Designing a minibinder against an Hpt domain-containing protein

The target is an Hpt domain-containing protein from Noviherbaspirillum.

Target sequence: MTPPPVYRCCQPGLLFDAVDRDAVIFLDLAQVFHQETIARFDDIVRASAAGAFADMGYEAHSLKGTVGAVGATGLVQLLRDIETAGLEQRRPCTAEQLAQLQQQLQAARDDMAAFVATLQQPD

Starting binder sequence: SEVRAKEKKLLRKFIKAMKKFVEKASSGDSDDDDDEAEKEFEEAAEELIKFLKENGFDKNEIAKLIAILKAYLAEGDSKRASKLLKVLEFFLL

Folding the sequences together gives this model.
């Protein structure tokens, strides 16, 4: 008997339930999640460094929706703070915010990969 | 900004056309209305994707999700397309 995975950052089952537990849809969305969490982080870093604070806030808003779909509540709060910093305060991300964002996004990607593995286990 | 306002307008247009096409594809056998809804959906999708590429957003999740939805509809899997539609507004807006 294999113990169930421990999810550290997100709840992949929330997305799975939202698509009526359709594994084909979930696998396709997990691939988008993986690609977008990498790309949007890079865009946030780039916009913050360039002083493009409206763009930084927009990218944070977009990524917030992506991680919210998988119940990553800590990531949602961090991205809300970055969105506010960009759109309302015209401030860059701090180095600590970017480090935490990178680390938590990786943890969420690991959680999603672990869930995908449970969908592909042989009987 | 003006670019972001136009992006939202095109995205809303695309979502509206997408819902119309998925609803018609789900309701029964194809007819001329289904063909026109598919054409409107594809035109709205192409317009949005072209705008995103011209403004440096080609790699975002919108284009990837559109490609997945089009693949389901091309296979005639309107049920799976409808399930995906339920989450697209969350991802896109």
């Amino acid at each position: 008997m294999t113990p169930p995975p421990v999810y550290r950052c997100c709840q992949p089952g929330l997305l799975f339930d939202a698509v009526d537990r359709d594994a084909v849809i979930f696998l396709d969305l997990a691939q988008v999640f993986h690609q977008e969490t990498i790309a949007r982080f890079d865009d946030i870093v780039r916009a913050s460094a360039a002083g493009a604070f409206a763009d930084m806030g927009y990218e944070a808003h977009s990524l917030k929706g992506t991680v919210g779909a998988v119940g990553a509540t800590g990531l949602v709060q961090l991205l809300r703070d970055i969105e506010t910093a960009g759109l309302e305060q015209r401030r860059p991300c701090t180095a600590e915010q970017l480090a935490q964002l990178q680390q938590q996004l990786q943890a969420a990607r690991d959680d999603m990969a672990a869930f995908v593995a449970t969908l592909q286990q042989p009987d | 900004s003006e670019v972001r306002a136009k992006e939202k307008k095109l995205l809303r247009k695309f979502i509206k056309a997408m819902k119309k096409f998925v609803e018609k594809a789900s309701s029964g056998d194809s007819d001329d209305d289904d063909d026109e809804a598919e054409k409107e959906f594809e035109e709205a999708a192409e317009e949005l994707i072209k705008f995103l590429k011209e403004n440096g957003f080609d790699k975002n999740e919108i284009a990837k999700l559109i490609a997945i939805l089009k693949a389901y509809l091309a296979e005639g899997d309107s049920k799976r397309a409808s399930k995906l539609l339920k989450v697209l507004e969350f991802f896109l807006l």

All structures and outcomes here come from computation, and none has been measured.

What happens if the starting binder takes the replacements K64V, R80L and F90V? The mutant comes out behind in the prediction, with no reliable pose. In the parent sequence, Lys64 on helix 3 forms a salt bridge with the target's Glu36, while on helix 4 Arg80 pairs with the target's Asp22 and Phe90 lies against its Gly68 and Ala69. Removing positive charges from an acidic surface may be costly, but no single replacement can be blamed.

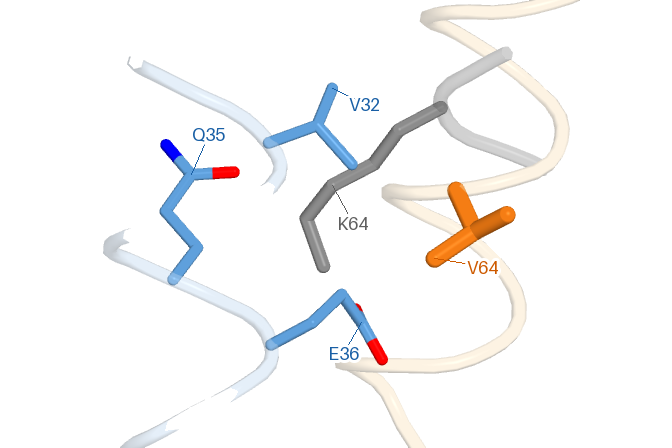
K64V laid onto the earlier pose near target Val32, Gln35 and Glu36, with the old side chain gray, the new one orange and target residues blue. These views use one predicted model apiece and draw its polar contacts as dashes; only those that persist from model to model count as bonds in the text.

How about F57L with E61K? This pair comes out far ahead in the prediction and becomes the parent sequence. On helix 3, Glu61 sat close to the target's Glu36, acid against acid. Lys61 removes that repulsion, keeps the hydrogen bonds to the target's Glu36 and Thr66, and adds bonding to its Ser62. In the preceding loop, Leu57 rests on the target's Tyr58, where Phe57 had no steady contact, and the binder's Asp58 now pairs with the target's Arg40. The charge reversal is a plausible cause, though the replacements share the credit.

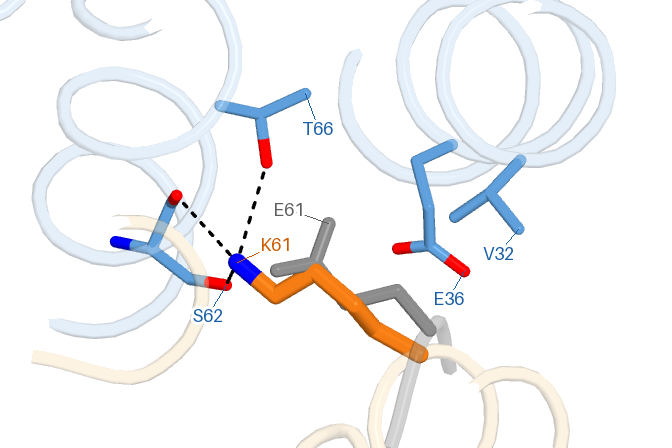
E61K with target Val32, Glu36, Ser62 and Thr66.

What do R4I, L65Q, I68L and K83R do together? The prediction puts this mutant far behind. On helix 1, Ile4 gives up Arg4's hydrogen bond to the target's His61 and packs on its Tyr58 and Leu87. Gln65 and Leu68 contact the target much as their predecessors did, and Arg83 even adds a salt bridge to the target's Asp20. The binder's Asp58, however, loses the target's Arg40. These mixed changes do not clearly explain so large a drop.

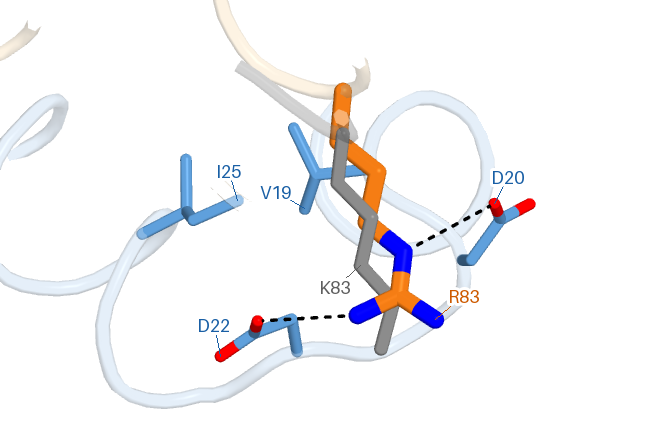
K83R with target Val19, Asp20, Asp22 and Ile25.

Where do N60S, K64S and F90E take the design? It comes out ahead in the prediction, and all three are kept. At the start of helix 3, Ser60 hydrogen-bonds to the target's Glu36, which Asn60 only grazed; a short hydroxyl side chain seems well placed for this carboxylate. Glu90 packs on the target's Ala69, which Phe90 by now scarcely reached, and the binder's Arg4 gains a salt bridge to the target's Glu83. Ser64 surrenders Lys64's bonds to the target's Gln35 and Glu36, so those are evidently dispensable here.

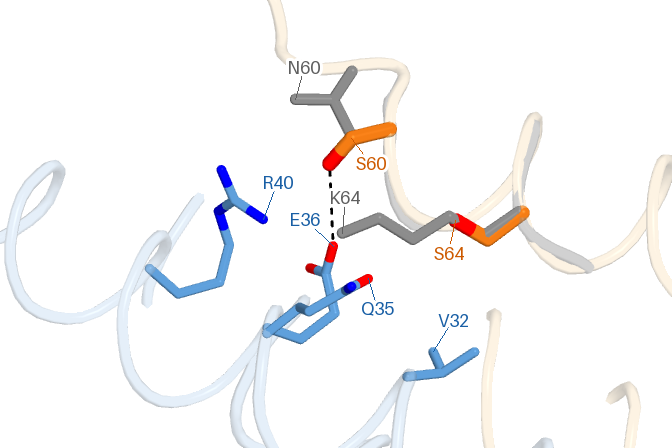
K64S and N60S with target Val32, Gln35, Glu36 and Arg40.

What comes of S60K, K61H and F91S? The mutant falls far behind in the prediction and has no dependable pose. It alters both Ser60 and Lys61, which hold the target's Glu36, and histidine is shorter than lysine and mostly uncharged. It also removes Phe91 of helix 4 from a nonpolar patch formed by the target's Leu15, Leu29, Val32 and Ala69, which serine could hardly cover. Any of these could account for the loss.

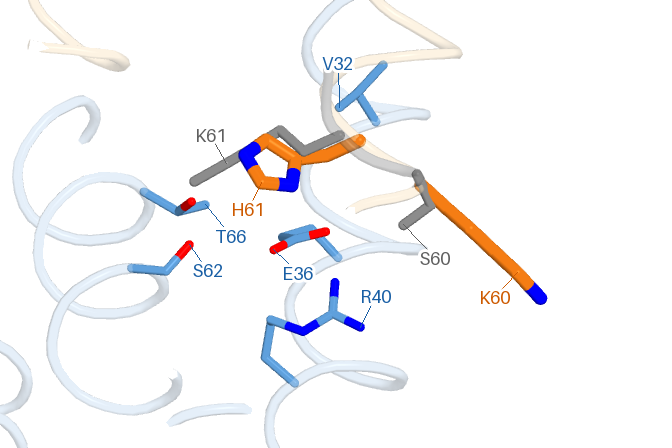
K61H and S60K with target Val32, Glu36, Arg40, Ser62 and Thr66.

And if the replacements are I15L, M18A and D58S? This mutant moves ahead in the prediction and is carried forward. Binder positions 15 and 18, on helix 1, make no steady target contact before or after. In the loop, Asp58 paired with the target's Arg40 but also lay near its acidic Glu36 and Asp43. Neutral Ser58 hydrogen-bonds to the target's Arg40 and Glu59 without that repulsion, and the binder's Glu7 gains a hydrogen bond to the target's Tyr58. A hydroxyl probably suits these mixed charges, although the helix 1 replacements may contribute too.

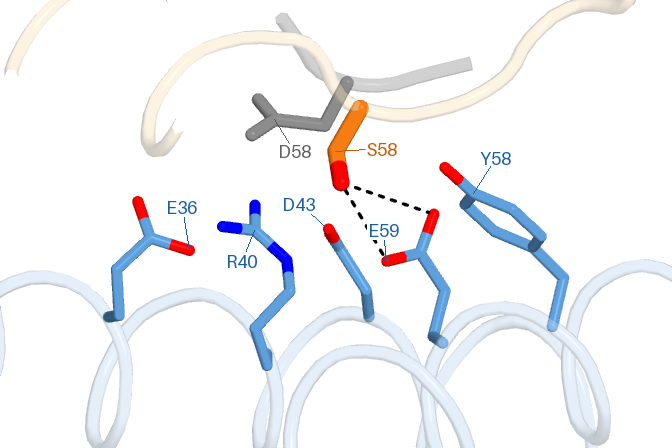
D58S with target Glu36, Arg40, Asp43, Tyr58 and Glu59.

How does the binder respond to R4M, E7R, D77Q and F91M? The prediction places it ahead, making this the new parent sequence. Met4 loses Arg4's salt bridge to the target's Glu83 but lies against its Tyr58 and His61, rings that suit a flexible nonpolar chain. Arg7 drops Glu7's hydrogen bond to the target's Tyr58, and Gln77 sits in a loop without steady target contact. Met91 retains only Leu29 among Phe91's partners on the target. The contacts do not explain the gain, though a less negative binder may suit this acidic target.

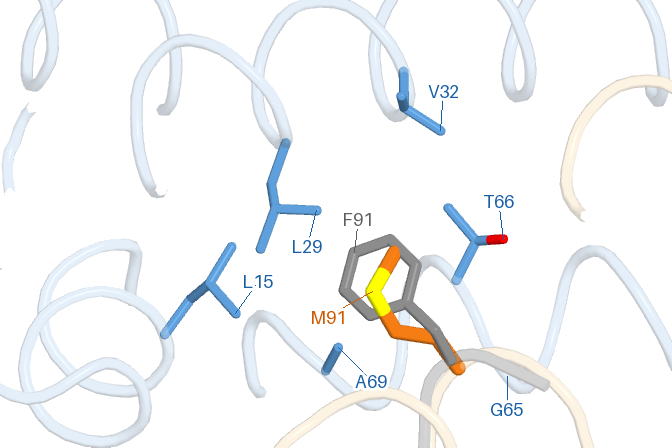
F91M with target Leu15, Leu29, Val32, Gly65, Thr66 and Ala69.

What follows from R7E, K61R, I68F and K83Y? The mutant lands far behind in the prediction, and its pose is uncertain. Arg61 keeps the charge, but its broad tip may not fit where lysine bonds to the target's Ser62 and Thr66. Phe68 adds bulk where Ile68 meets the target's Asp28, Tyr83 cannot form Lys83's salt bridge to the target's Asp22, and Glu7 restores a negative charge. These remain suspects, since none is tested alone.

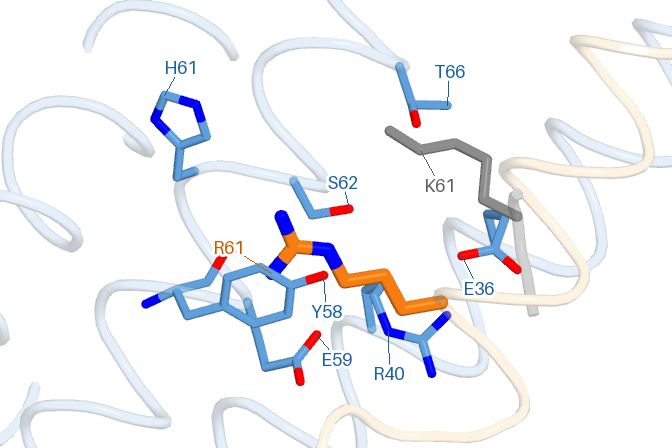
K61R laid onto the earlier pose, with target Glu36, Arg40, Tyr58, Glu59, His61, Ser62 and Thr66.

Now take R7K, S58N, L84K and M91W: how do they fare? They come out far behind in the prediction, again without a trustworthy pose. Leu84 and Met91, both on helix 4, pack against the target's Leu29, where a charged lysine or a bulky tryptophan may be hard to accommodate. Asn58 might also disturb the hydrogen bonds that serine makes, whereas Lys7 replaces a residue that hardly meets the target.

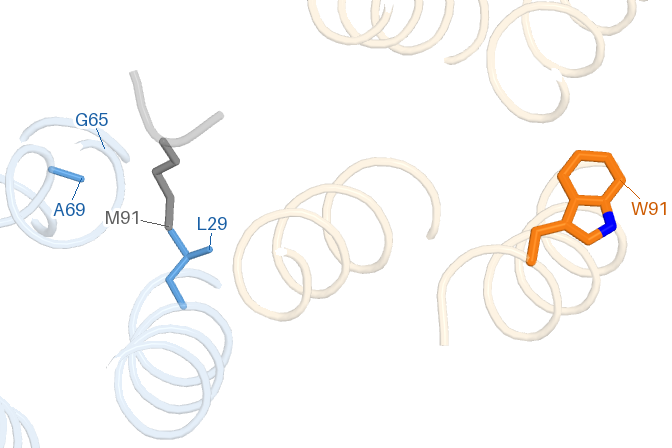
M91W laid onto the earlier pose, with target Leu29, Gly65 and Ala69.

What is the effect of L57K, L84N and K86E? The prediction leaves this mutant far behind, and the binder shifts on the target. Lys57 abandons the target's Tyr58 for a salt bridge with its Asp43, close to the like charge of its Arg46. Asn84 only brushes the target's Leu29, and Glu86 loses Lys86's salt bridge to the target's Asp20, as expected when acid faces acid. The binder's Ser58 also lets go of the target's Arg40. The new ion pair apparently cannot repay these losses.

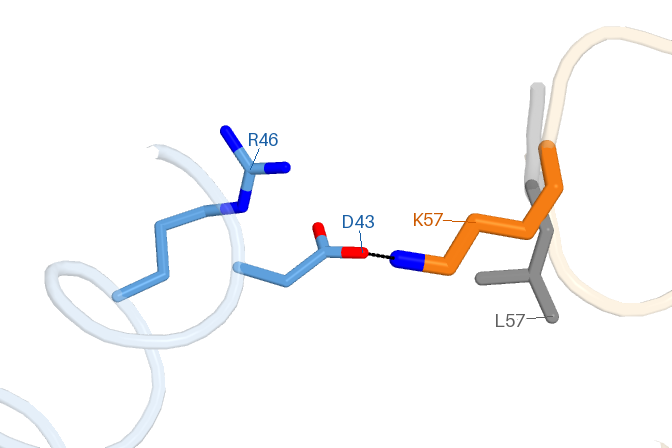
L57K with target Asp43 and Arg46, the old binder laid onto the new pose.

What about R7F, S58W and K83S? This combination finishes behind in the prediction. Neither Phe7 nor Trp58 finds a steady partner, so Ser58's hydrogen bonds are gone, and the binder's Leu57 comes away from the target's Tyr58. Ser83 hydrogen-bonds to the target's Asp20 but lacks Lys83's salt bridge to its Asp22 and packing on its Ile25. A large side chain does not guarantee contact, and tryptophan may simply not fit this loop.

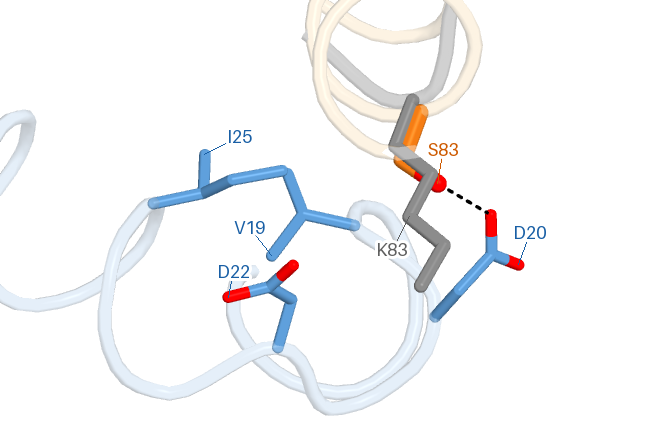
K83S with target Val19, Asp20, Asp22 and Ile25.

Do L57I and L93Q make a difference? The mutant comes out about level in the prediction, so the parent sequence stays. Ile57 packs on the target's Tyr58 as leucine did. At the binder's C-terminus, Gln93 keeps the hydrogen bond to the target's His61. That bond uses the backbone, which probably explains why such a different side chain is tolerated.

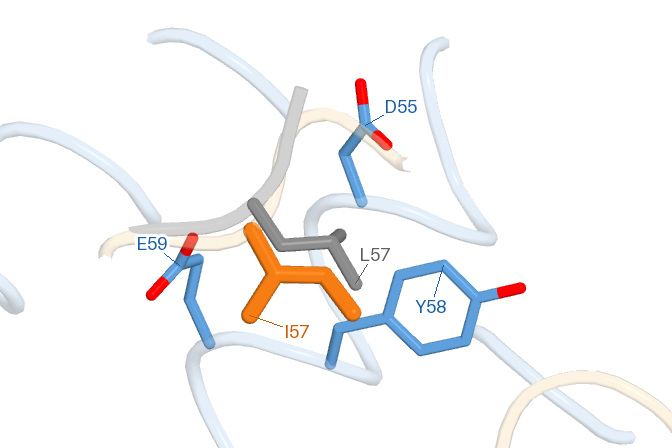
L57I with target Asp55, Tyr58 and Glu59.

Where do R7Q, K86R and E90V leave things? The prediction is essentially tied with that of the parent sequence, which is retained. Arg86 preserves the salt bridge to the target's Asp20, and Val90 rests on its Ala69 as glutamate did, suggesting that position 90 needs no charge. Gln7 has no steady contact, and Ser58 loses a hydrogen bond to the target's Glu59. Tolerance of valine here also hints that F90V was not the first mutant's main problem.

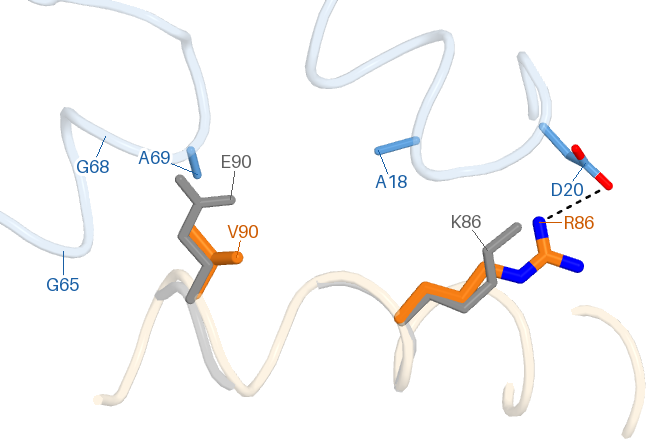
E90V and K86R with target Ala18, Asp20, Gly65, Gly68 and Ala69.

How do M4L, I68L, K86R and L93F compare? They come out behind in the prediction. Yet Leu4 still packs on the target's Tyr58 and His61, Leu68 on its Asp28, Arg86 pairs with its Asp20, and Phe93 bonds to its His61 through the backbone. The contacts offer no explanation. I68L has now appeared in two losing mutants, which raises a suspicion about side-chain shape without proving it.

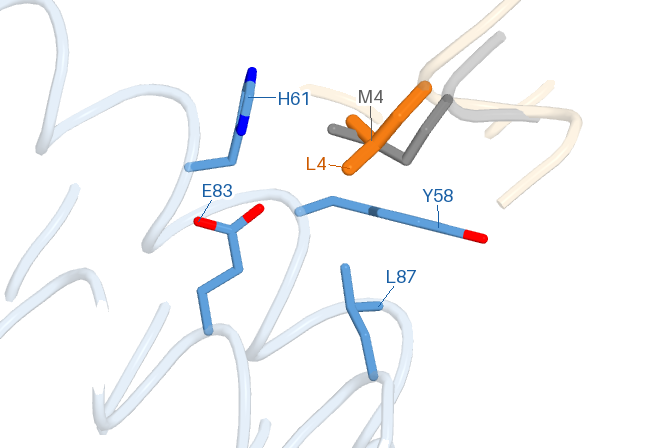
M4L with target Tyr58, His61, Glu83 and Leu87.

What do we get from S58E, S60T, L84A and M91L? The result is far behind in the prediction. Glu58 loses serine's bonds to the target's Arg40 and Glu59, and Thr60 holds the target's Glu36 but no longer Arg40, which Ser60 also reaches in the parent sequence. Ala84 touches the target's Ile25 instead of Leu29, although Leu91 still packs on Leu29 and adds Ala69. The binder's Lys59 gains salt bridges to the target's Asp43 and Glu59, but these seem not to offset the disturbed serine bonds and the smaller side chain at 84.

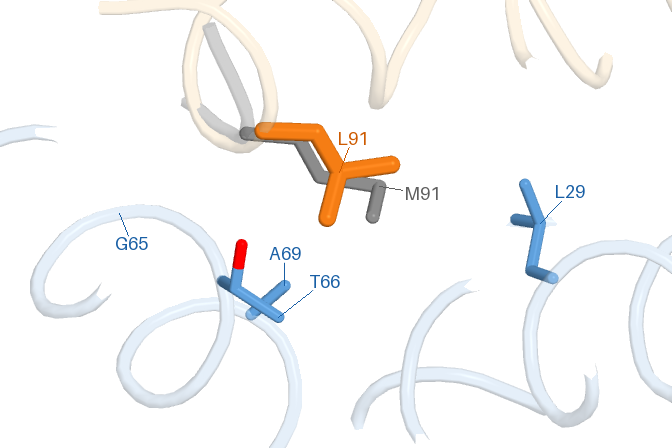
M91L with target Leu29, Gly65, Thr66 and Ala69.

And what of R7K, S26I and E90P? This mutant trails far behind in the prediction, with no credible pose. Arg7 and Ser26 on helix 1 have little or no target contact, while Glu90 lies on the target's Ala69. Proline lacks the backbone NH that a helix needs, so it may distort the end of helix 4 where glutamate and valine do not. The other replacements cannot be ruled out.

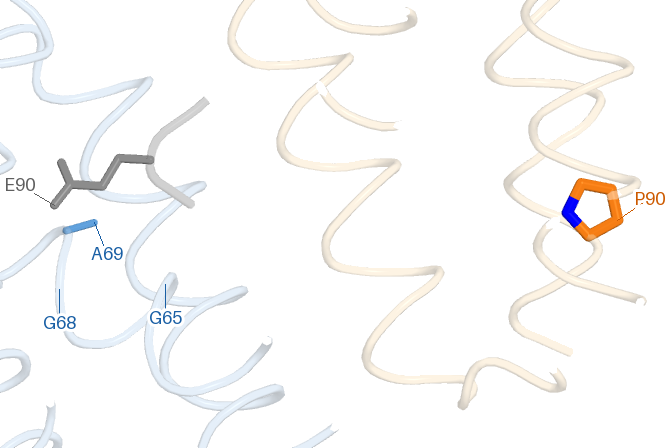
E90P laid onto the earlier pose, with target Gly65, Gly68 and Ala69.

The best design overall is the mutant that introduced R4M, E7R, D77Q and F91M, which also carries F57L, E61K, N60S, K64S, F90E, I15L, M18A and D58S. It comes out far ahead of the start in the prediction, with a confidently modelled interface.

Final binder sequence: SEVMAKRKKLLRKFLKAAKKFVEKASSGDSDDDDDEAEKEFEEAAEELIKFLKENGLSKSKIASLIAILKAYLAEGQSKRASKLLKVLEEMLL

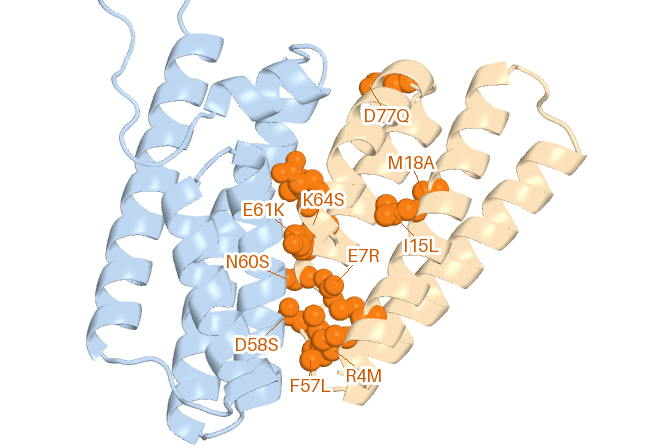
The final complex, with the target pale blue, the binder pale orange and side chains that differ from the start as orange spheres.

What, then, does this target want? Since replacements always came in groups, the answer rests on patterns. The predictions favor lysine at binder position 61, facing the target's Glu36, Ser62 and Thr66, and small neutral serines at 58 and 60 among its Glu36, Arg40 and Glu59. They favor keeping positive side chains at 80, 83 and 86 opposite the target's Asp20 and Asp22, along with Ile68 and Tyr72 at its Asp28. Medium-sized nonpolar side chains suit the rest: Met4 and leucine or isoleucine at 57 against the target's Tyr58, Leu84 and Met91 on its Leu29, and Val87 on its Leu15, Ala18 and Val19.

Binder positions 7, 90 and 93 allow some variety. The predictions argue against acids at 58, 61 or 86, bulk at 58, polar or very small residues at 84, and proline at 90. Even conservative replacements at 61, 68 and 83 appear only in mutants that fall behind, so they deserve caution.